Target, a bacterial metallopeptidase domain-containing protein: MAPPVDPPAFVNIGGKRIPVVVVDAMPGRLAEYDPEKRKIKILRELLQDKQVFRDTLVHEVIHCALDLAGISFNTSGVLSEKIEEQVVTAVETLAAPAIIRVWRI

Starting binder, a nanobody (VHH): EVQLVESGGGLVQPGGSLRLSCAASDYTFSDQYMGWYRQAPGKGREFVAAIDIDGRRIYADSVKGRFTISRDNSKNTVYLQMNSLRAEDTAVYYCAALTGPSFEASYWGQGTQVTVSS

In silico complex, binder last:
């Protein structure tokens, strides 16, 4: 039986330490970026699969970056909620793997 | 609009098995996760299992090793195989499409009752 993922206590985003908090319950969602408290919450069950955890954490990191940039739906309304989710999903699924590979050069 | 219809619930003895199905209509491949939740009387709805379009699976600790979530994309259907059932598994089981922000469940089925009783 593989051990669960050991999540980081925080991630650095734009020079800020953003806490990553594992929670035991999150009705109706798997993860959340909280812009008021500037923290990422991850459902404990996500720790059982490294790829699911990584993809989910990346998703919330992008939400955080948009919040810190002042363009998030919750921050300024520059992005609508629907468009923000489409942007985050596109960056997560299309760009993030390429960025990781480039960074390793 | 997305409609989700659960089936396969029923009455079963402890140690028994049931297989739940959730047929989705108008659901597109842009949706990343399908999930199962359950709600026992007087309690909040709790996470059971989720599966993404690529077949990656996660489970609540209380069901891990006993329940298996699976997906048949050709039928646009998600399944929950429940083995070694216990009395505490008694609940209404809901299928959910986790398509909203941060995987928020935007669509829910009406639920199917699972009762584990001797």
């Amino acid at each position: 039986m593989a051990p669960p993922v050991d999540p980081p206590a925080f991630v650095n985003i734009g020079g800020k330490r953003i806490p990553v908090v594992v929670v035991d319950a999150m009705p109706g969602r798997l993860a959340e970026y909280d812009p008021e408290k500037r923290k990422i919450k991850i459902l404990r069950e996500l720790l059982q699969d490294k790829q699911v955890f990584r993809d989910t954490l990346v998703h919330e990191v992008i939400h955080c970056a948009l919040d810190l940039a002042g363009i998030s739906f919750n921050t300024s309304g520059v992005l609508s909620e629907k468009i923000e989710e489409q942007v985050v999903t596109a960056v997560e699924t299309l760009a993030a793997p390429a960025i990781i590979r480039v960074w390793r050069i | 609009e997305v409609q989700l219809v659960e089936s396969g619930g029923g009455l079963v003895q402890p140690g028994g098995s049931l297989r739940l199905s959730c047929a989705a209509s108008d659901y597109t491949f842009s949706d990343q996760y399908m999930g199962w939740y359950r709600q026992a009387p007087g309690k909040g709805r709790e996470f059971v299992a989720a599966i993404d379009i690529d077949g990656r699976r996660i489970y609540a600790d209380s069901v891990k090793g006993r329940f298996t979530i699976s997906r048949d994309n050709s039928k646009n259907t998600v399944y929950l195989q429940m083995n070694s059932l216990r009395a505490e598994d008694t609940a209404v089981y809901y299928c959910a499409a986790l398509t909203g922000p941060s995987f928020e469940a935007s669509y829910w089925g009406q639920g199917t009752q699972v009762t584990v009783s001797s």

The site combines a target loop, Gly28 to Leu30, with neighbouring helices. The binder's CDR3 and part of its framework lie against the loop, with several hydrophobic side chains around target Leu30. CDR2 faces the stretch from target Leu46 to Asp55. Numbering is sequential along each chain and follows no antibody scheme. Every structure and effect described here comes from computational prediction, not measurement.

Each design is made from, and compared with, the reference: the best design so far, initially the starting binder.

## Design 1: p.Leu98Ile

For p.Leu98Ile, predicted binding to the target is lower. Leu98 in CDR3 rests against target Leu30, whereas the variant cannot be placed reliably. Isoleucine is just as hydrophobic, so its branching next to the backbone may be what fits poorly. Leu98 stays.

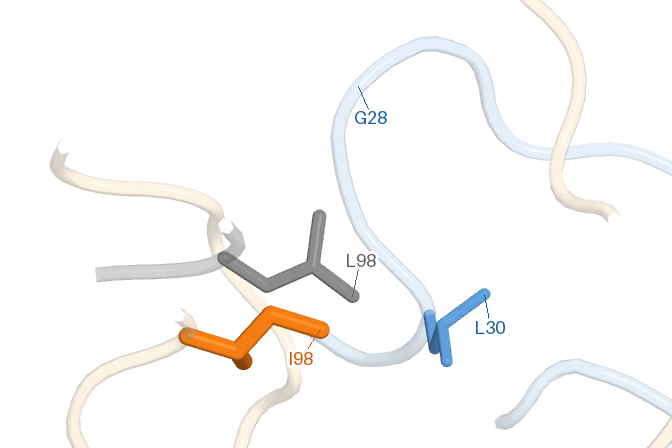
Close-up of p.Leu98Ile, with the old side chain gray, the new one orange, and target Gly28 and Leu30 blue. Dashes in these pictures mark polar contacts in a single prediction; the discussion ignores those that don't recur across predictions.

## Design 2: p.Pro101Gly and p.Ala105Ile

The predicted effect of p.Pro101Gly with p.Ala105Ile, judged against the reference, is an improvement. In CDR3, Pro101 lies against target Glu81, while Gly101 only grazes target His59 and Thr89. Ile105 keeps alanine's packing and backbone hydrogen bond with target Gly28.

Binder Tyr37 and Gly100 gain hydrogen bonds to target Arg29 and Thr89 respectively, though other contacts go, including binder Ser102's bond to target Glu60. Glycine may let the loop resettle, but neither replacement is tested alone. Both enter the reference.

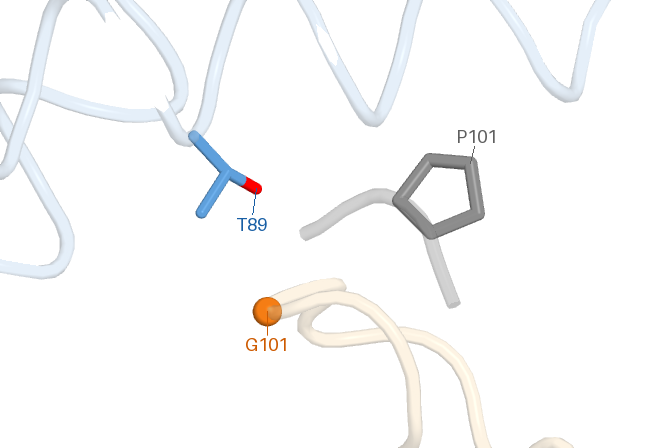
The p.Pro101Gly replacement beside target Thr89, with the old binder laid onto the new pose.

## Design 3: p.Ile58Val

The p.Ile58Val variant's modelled grip is about as tight as before. Val58 in CDR2 keeps isoleucine's contacts with target Leu46 and Gln48 and adds Glu45, while binder Trp108 leaves target Gly28. A slightly smaller hydrophobic side chain seems sufficient here. The reference keeps Ile58.

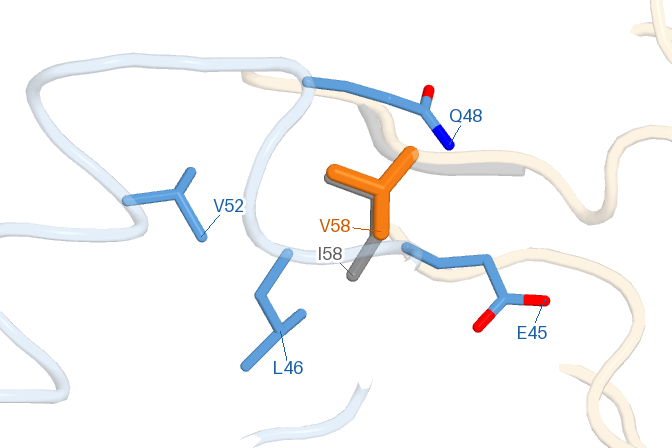
The p.Ile58Val replacement among target Glu45, Leu46, Gln48 and Val52.

## Design 4: p.Leu98His and p.Phe103Trp

With p.Leu98His and p.Phe103Trp introduced, predicted affinity falls. Both original CDR3 residues touch target Leu30, and Phe103 also bonds to its backbone and reaches target Thr56 and His59. The variant has no dependable pose. Polar histidine may be a poor neighbour for a leucine, but this design cannot separate the two effects. The reference stands.

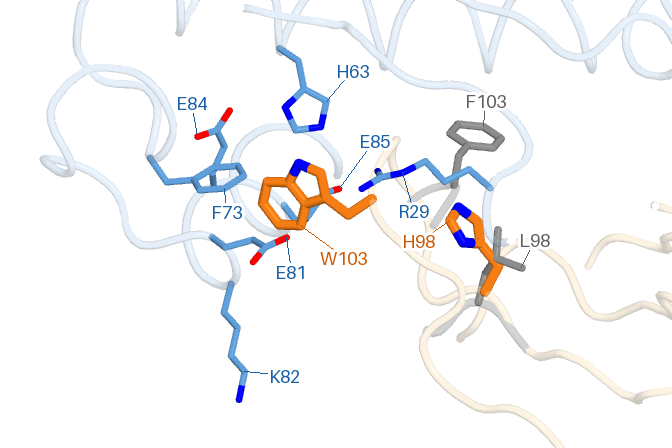
The p.Phe103Trp and p.Leu98His variant laid onto the earlier pose, with target residues including Arg29, His63 and Glu85.

## Design 5: p.Arg56Leu and p.Phe103Val

The computed verdict on p.Arg56Leu with p.Phe103Val is strongly detrimental. Arg56 in CDR2 hydrogen-bonds to target Gln51 and forms a salt bridge with target Asp55, and leucine's side chain can do neither. Valine offers much less surface than Phe103 to target Leu30, Thr56 and His59. Either loss could explain why no convincing complex emerges. Both replacements are dropped.

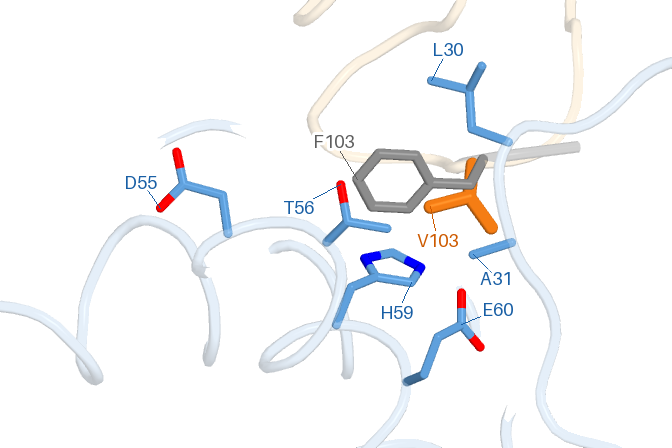
The p.Phe103Val replacement with target residues including Leu30, Thr56 and His59.

## Design 6: p.Tyr59Asn and p.Glu104Gln

For p.Tyr59Asn with p.Glu104Gln, predicted binding is steady. Binder position 59 bonds to target Gln48 through its backbone, which asparagine preserves. Gln104 still lies along target Arg29, giving up glutamate's salt bridge to it but also removing a negative charge near target Glu81. Those changes may offset each other. Binder Gly100 and Ser102 lose contacts with target Thr89 and Glu85, and the reference is unchanged.

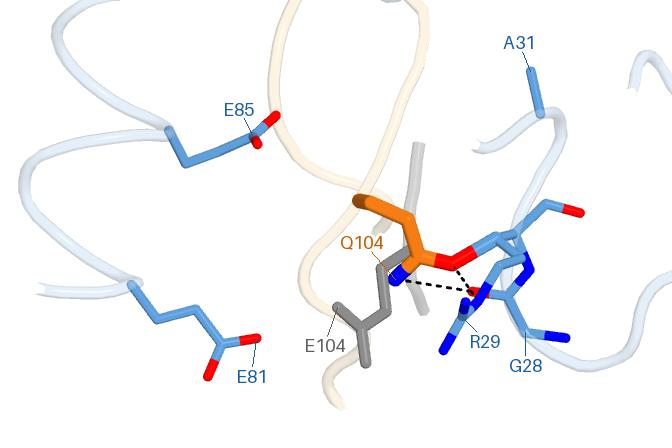
The p.Glu104Gln replacement with target residues including Arg29, Glu81 and Glu85.

## Design 7: p.Phe103Val and p.Ile105Arg

The expected effect of p.Phe103Val with p.Ile105Arg on binding is a large reduction. The aromatic ring against target Leu30 disappears, and a long, charged side chain replaces the isoleucine on target Gly28. The resulting pose is uncertain. A second steep drop with Val103 casts suspicion on it, although it has a partner each time. Neither replacement is kept.

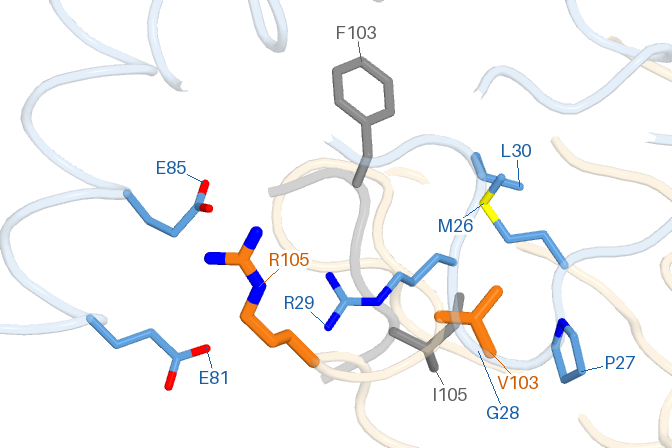
The p.Phe103Val and p.Ile105Arg variant laid onto the earlier pose, near target Met26 to Leu30, Glu81 and Glu85.

## Design 8: p.Ile58Thr and p.Phe103Lys

The variant with p.Ile58Thr and p.Phe103Lys has a far looser predicted grip. Threonine brings a hydroxyl where Ile58 meets target Leu46, and lysine brings a charge where Phe103 meets target Leu30. Both plausibly spoil hydrophobic packing, though there is no trustworthy pose to confirm this. The reference stays as it is.

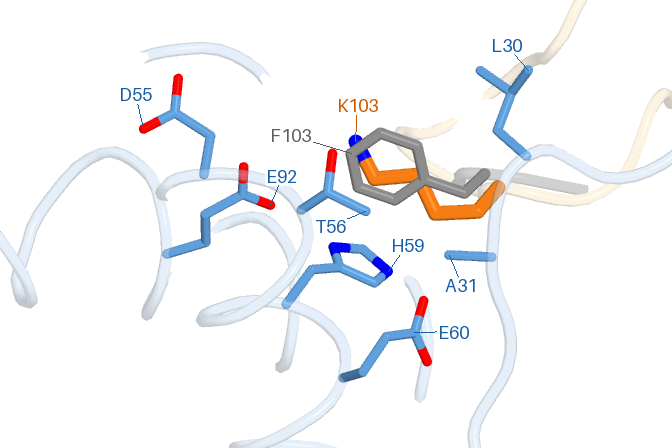
The p.Phe103Lys replacement with target residues including Leu30, Asp55, Thr56 and Glu60.

## Design 9: p.Ile58Pro and p.Gly100Ser

With p.Ile58Pro and p.Gly100Ser introduced, modelled affinity falls. In the reference, Ile58 covers target Leu46 and Gln48, and the Gly100 backbone bonds to target Thr89. The variant's contacts cannot be resolved. Proline might distort the backbone at 58, but serine could also contribute. Both are discarded.

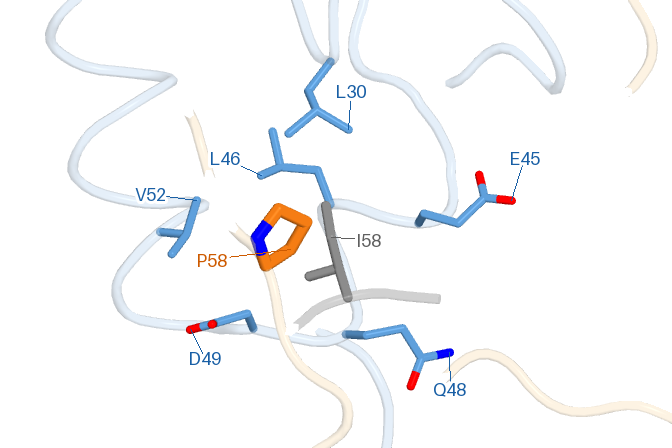
The p.Ile58Pro replacement with target residues including Glu45, Leu46 and Gln48.

## Design 10: p.Gly100Pro and p.Phe103Trp

The computed verdict on p.Gly100Pro with p.Phe103Trp is beneficial. Trp103 keeps phenylalanine's hold on target Leu30, leaves His59 and reaches Leu46 and Val52. It also hydrogen-bonds to target Thr56, so a larger ring with an NH group appears to suit this mostly hydrophobic patch.

Pro100 loses glycine's bond to target Thr89 and makes only faint contact. Binder Tyr33 and Leu98 come off target Leu30, and binder Tyr37 loses its bond to target Arg29. Trp103 also appears in design 4, so either His98 hurts there, Pro100 helps here, or both. This pair joins the reference.

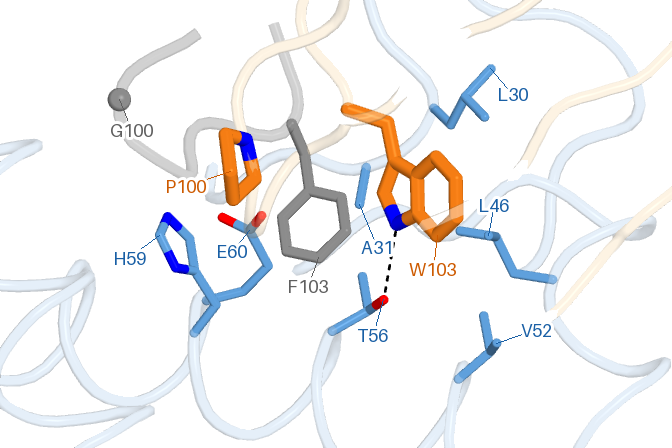
The p.Phe103Trp and p.Gly100Pro replacements with target residues including Leu30, Leu46, Val52 and Thr56.

## Design 11: p.Asp52Glu and p.Tyr59Ser

For p.Asp52Glu with p.Tyr59Ser, predicted binding is much lower. Asp52 in CDR2 only brushes target Val52, but the longer glutamate carries its negative charge close to target Asp55. Ser59 keeps the backbone bond to target Gln48. Repulsion is therefore the likelier cause, although a cost from serine is not excluded. Neither is retained.

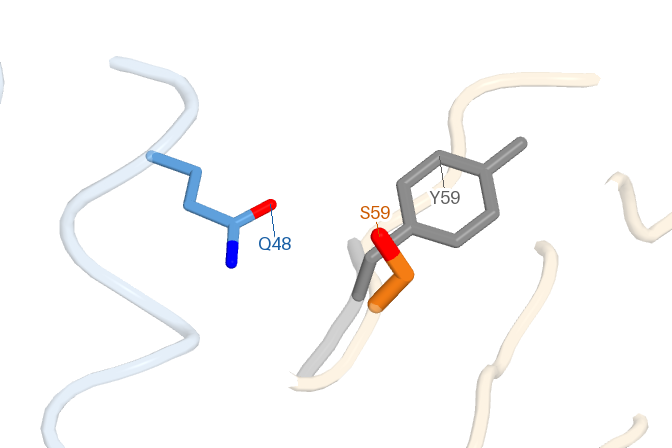
The p.Tyr59Ser replacement beside target Gln48.

## Design 12: p.Asp52Asn

The predicted effect of p.Asp52Asn on binding is an improvement. Asn52 makes the same glancing contact with target Val52, and the gains appear among its neighbours. Binder Asp54 hydrogen-bonds to target Gln51, and binder Arg56 forms a salt bridge with target Asp49, while binder Trp103 loses its backbone bond to target Leu30. Removing a negative charge without adding length may help CDR2 settle against the target's acidic residues. Asn52 is carried forward.

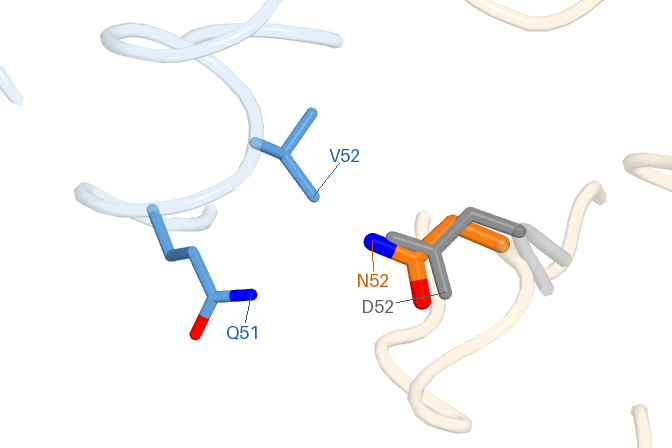
The p.Asp52Asn replacement near target Gln51 and Val52.

## Design 13: p.Arg56Leu

The p.Arg56Leu variant's modelled grip is far looser than before. Arg56 lies across target Asp49, Gln51 and Val52, with a salt bridge to the first and a hydrogen bond to the second. With leucine, the binder finds no reliable placement. This single replacement suggests that hydrophobic contact cannot substitute for those polar bonds. Arg56 stays.

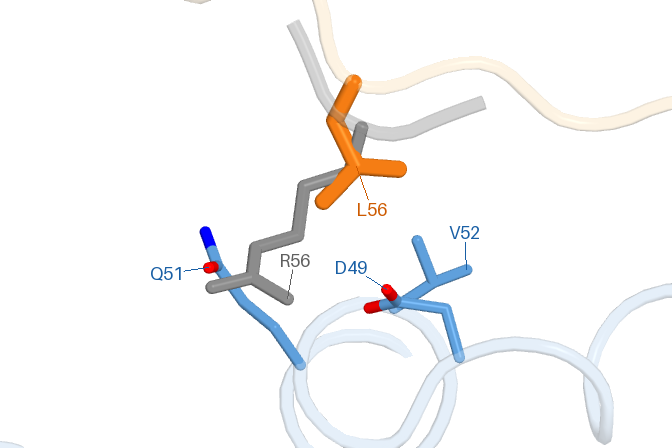
The p.Arg56Leu replacement facing target Asp49, Gln51 and Val52.

## Design 14: p.Arg56His

With p.Arg56His introduced, predicted affinity holds steady. Histidine lacks arginine's salt bridge and its contact with target Val52, but touches and hydrogen-bonds to both target Asp49 and Gln51. Binder Ile58 also picks up target Glu45. Hydrogen bonding thus seems to matter more at position 56 than a full positive charge. The reference retains arginine.

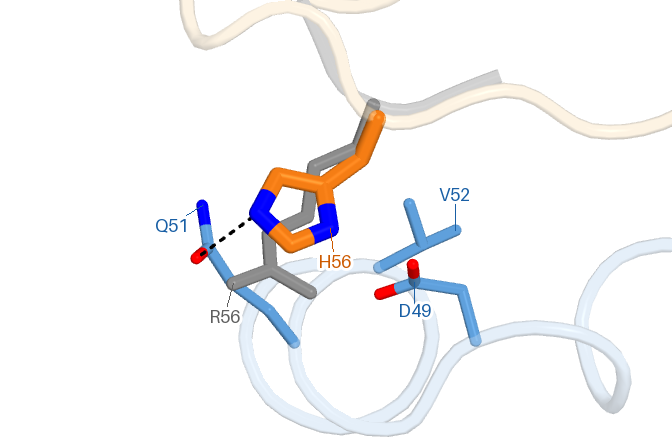
The p.Arg56His replacement facing target Asp49, Gln51 and Val52.

## Design 15: p.Arg57Thr and p.Leu98Met

The computed verdict on p.Arg57Thr with p.Leu98Met is beneficial. Binder position 57 hardly reaches target Gln48 with either side chain. Leu98 by now has no consistent target contact, and Met98 restores packing against target Leu30. Binder Phe47 and Ile58 gain contacts with target Leu43 and Glu45 respectively. Methionine's flexible, unbranched reach is a plausible explanation, though threonine's share is unknown. Both enter the reference.

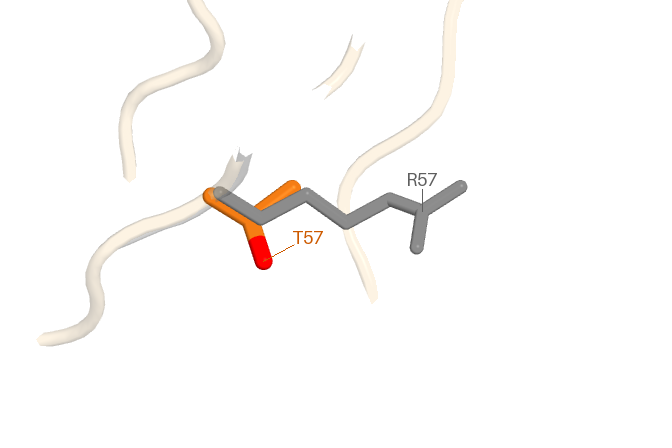
The p.Arg57Thr replacement, with no target residue close enough to be drawn.

## Design 16: p.Glu104Gly and p.Ile105Leu

For p.Glu104Gly with p.Ile105Leu, expected binding is much lower. Glycine forfeits Glu104's packing and salt bridge with target Arg29, and position 105 moves from target Gly28 to Lys82. The binder shifts: its Ser102 and Trp103 lose contacts with target Leu30, and new contacts from its Tyr33 and Tyr37 do not compensate. Together, positions 104 and 105 appear to align CDR3 with the target loop. Both replacements are dropped.

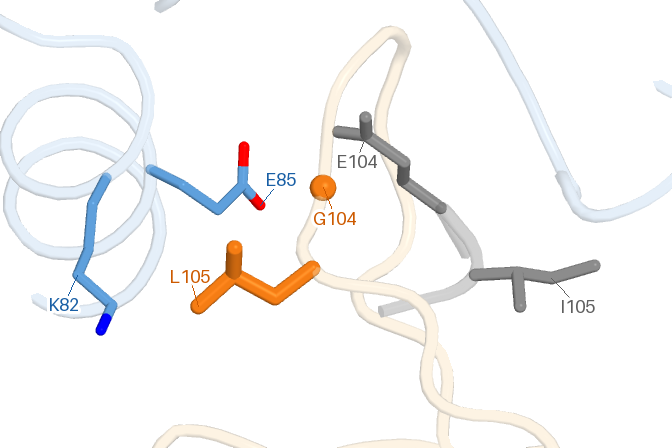
The p.Glu104Gly and p.Ile105Leu replacements near target Lys82 and Glu85, with the old binder laid onto the new pose.

## Design 17: p.Tyr59Asp and p.Pro100Trp

The predicted effect of p.Tyr59Asp with p.Pro100Trp on binding is a large reduction. Asp59 keeps the backbone bond to target Gln48. Where Pro100 only skims the surface, Trp100 presses on target Thr89. The pose moves, and binder Ser102 loses hydrogen bonds to target Leu30, Ala31 and Glu60. The bulky ring may displace CDR3, though aspartate's charge could also matter. The reference stands.

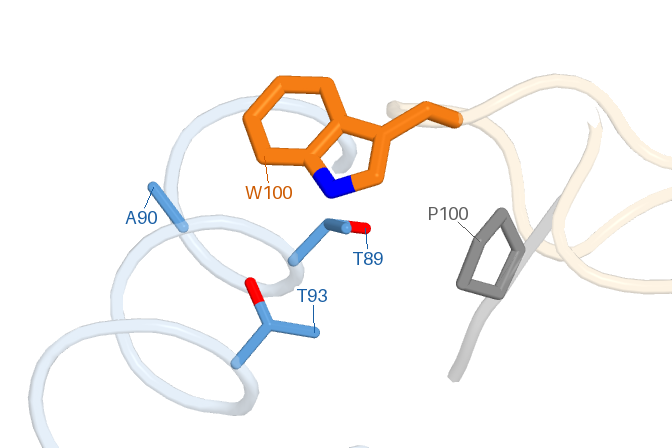
The p.Pro100Trp replacement near target Thr89, Ala90 and Thr93, with the old binder laid onto the new pose.

## Design 18: p.Arg56Phe and p.Ile58Thr

The variant with p.Arg56Phe and p.Ile58Thr has a far looser computed grip. Its pose is too uncertain to read contacts from. Phenylalanine, like leucine, cannot reproduce Arg56's polar bonds to target Asp49 and Gln51, and threonine offers less hydrophobic surface to target Leu46. Either could contribute, and neither is kept.

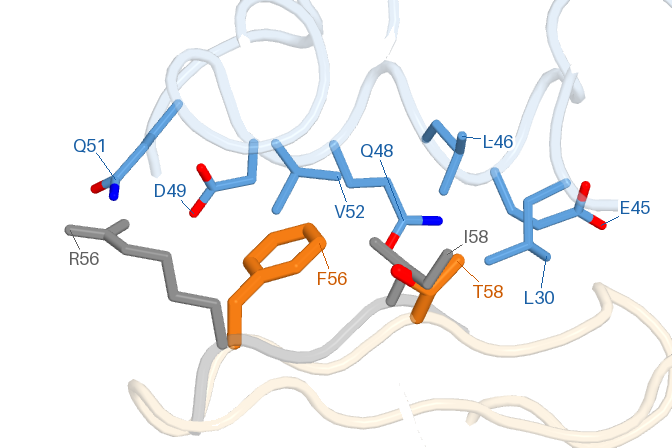
The p.Arg56Phe and p.Ile58Thr replacements with target residues including Leu46, Asp49 and Gln51.

## Final design

The best overall is design 15: EVQLVESGGGLVQPGGSLRLSCAASDYTFSDQYMGWYRQAPGKGREFVAAINIDGRTIYADSVKGRFTISRDNSKNTVYLQMNSLRAEDTAVYYCAAMTPGSWEISYWGQGTQVTVSS

It carries p.Asp52Asn, p.Arg57Thr, p.Leu98Met, p.Gly100Pro, p.Pro101Gly, p.Phe103Trp and p.Ala105Ile. Its predicted binding is far better than that of the starting binder, and its interface is modelled with confidence.

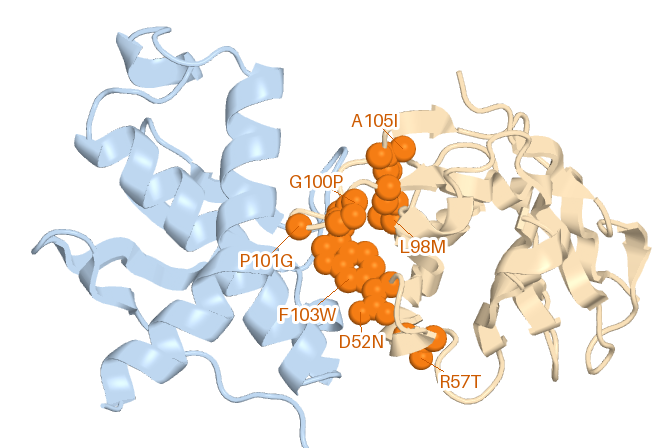
The whole final complex, with the target pale blue, the binder pale orange, and side chains that differ from the start as orange spheres.

## What the target wants

The predictions favor hydrophobic cover for target Leu30, supplied by binder Phe47, Met98 and Trp103. Position 103 appears to need a large aromatic ring, and tryptophan adds a hydrogen bond to target Thr56. CDR3 follows the target's backbone through hydrogen bonds from binder Ser102 and Ile105, with Pro100 and Gly101 just upstream. At binder position 104, glutamate or glutamine can lie along target Arg29.

In CDR2, the predictions favor a hydrogen-bonding arginine or histidine at 56, facing target Asp49 and Gln51, with binder Asp54 also bonding to the latter. They prefer isoleucine or valine at 58 and neutral asparagine at 52. Position 59 holds target Gln48 through its backbone.

The clearest things to avoid in the binder are leucine at 56 and isoleucine at 98, each unfavorable alone. Paired replacements argue less directly against glutamate at 52, phenylalanine at 56, threonine or proline at 58, histidine at 98, bulk at 100, valine or lysine at 103, and removing the side chain at 104.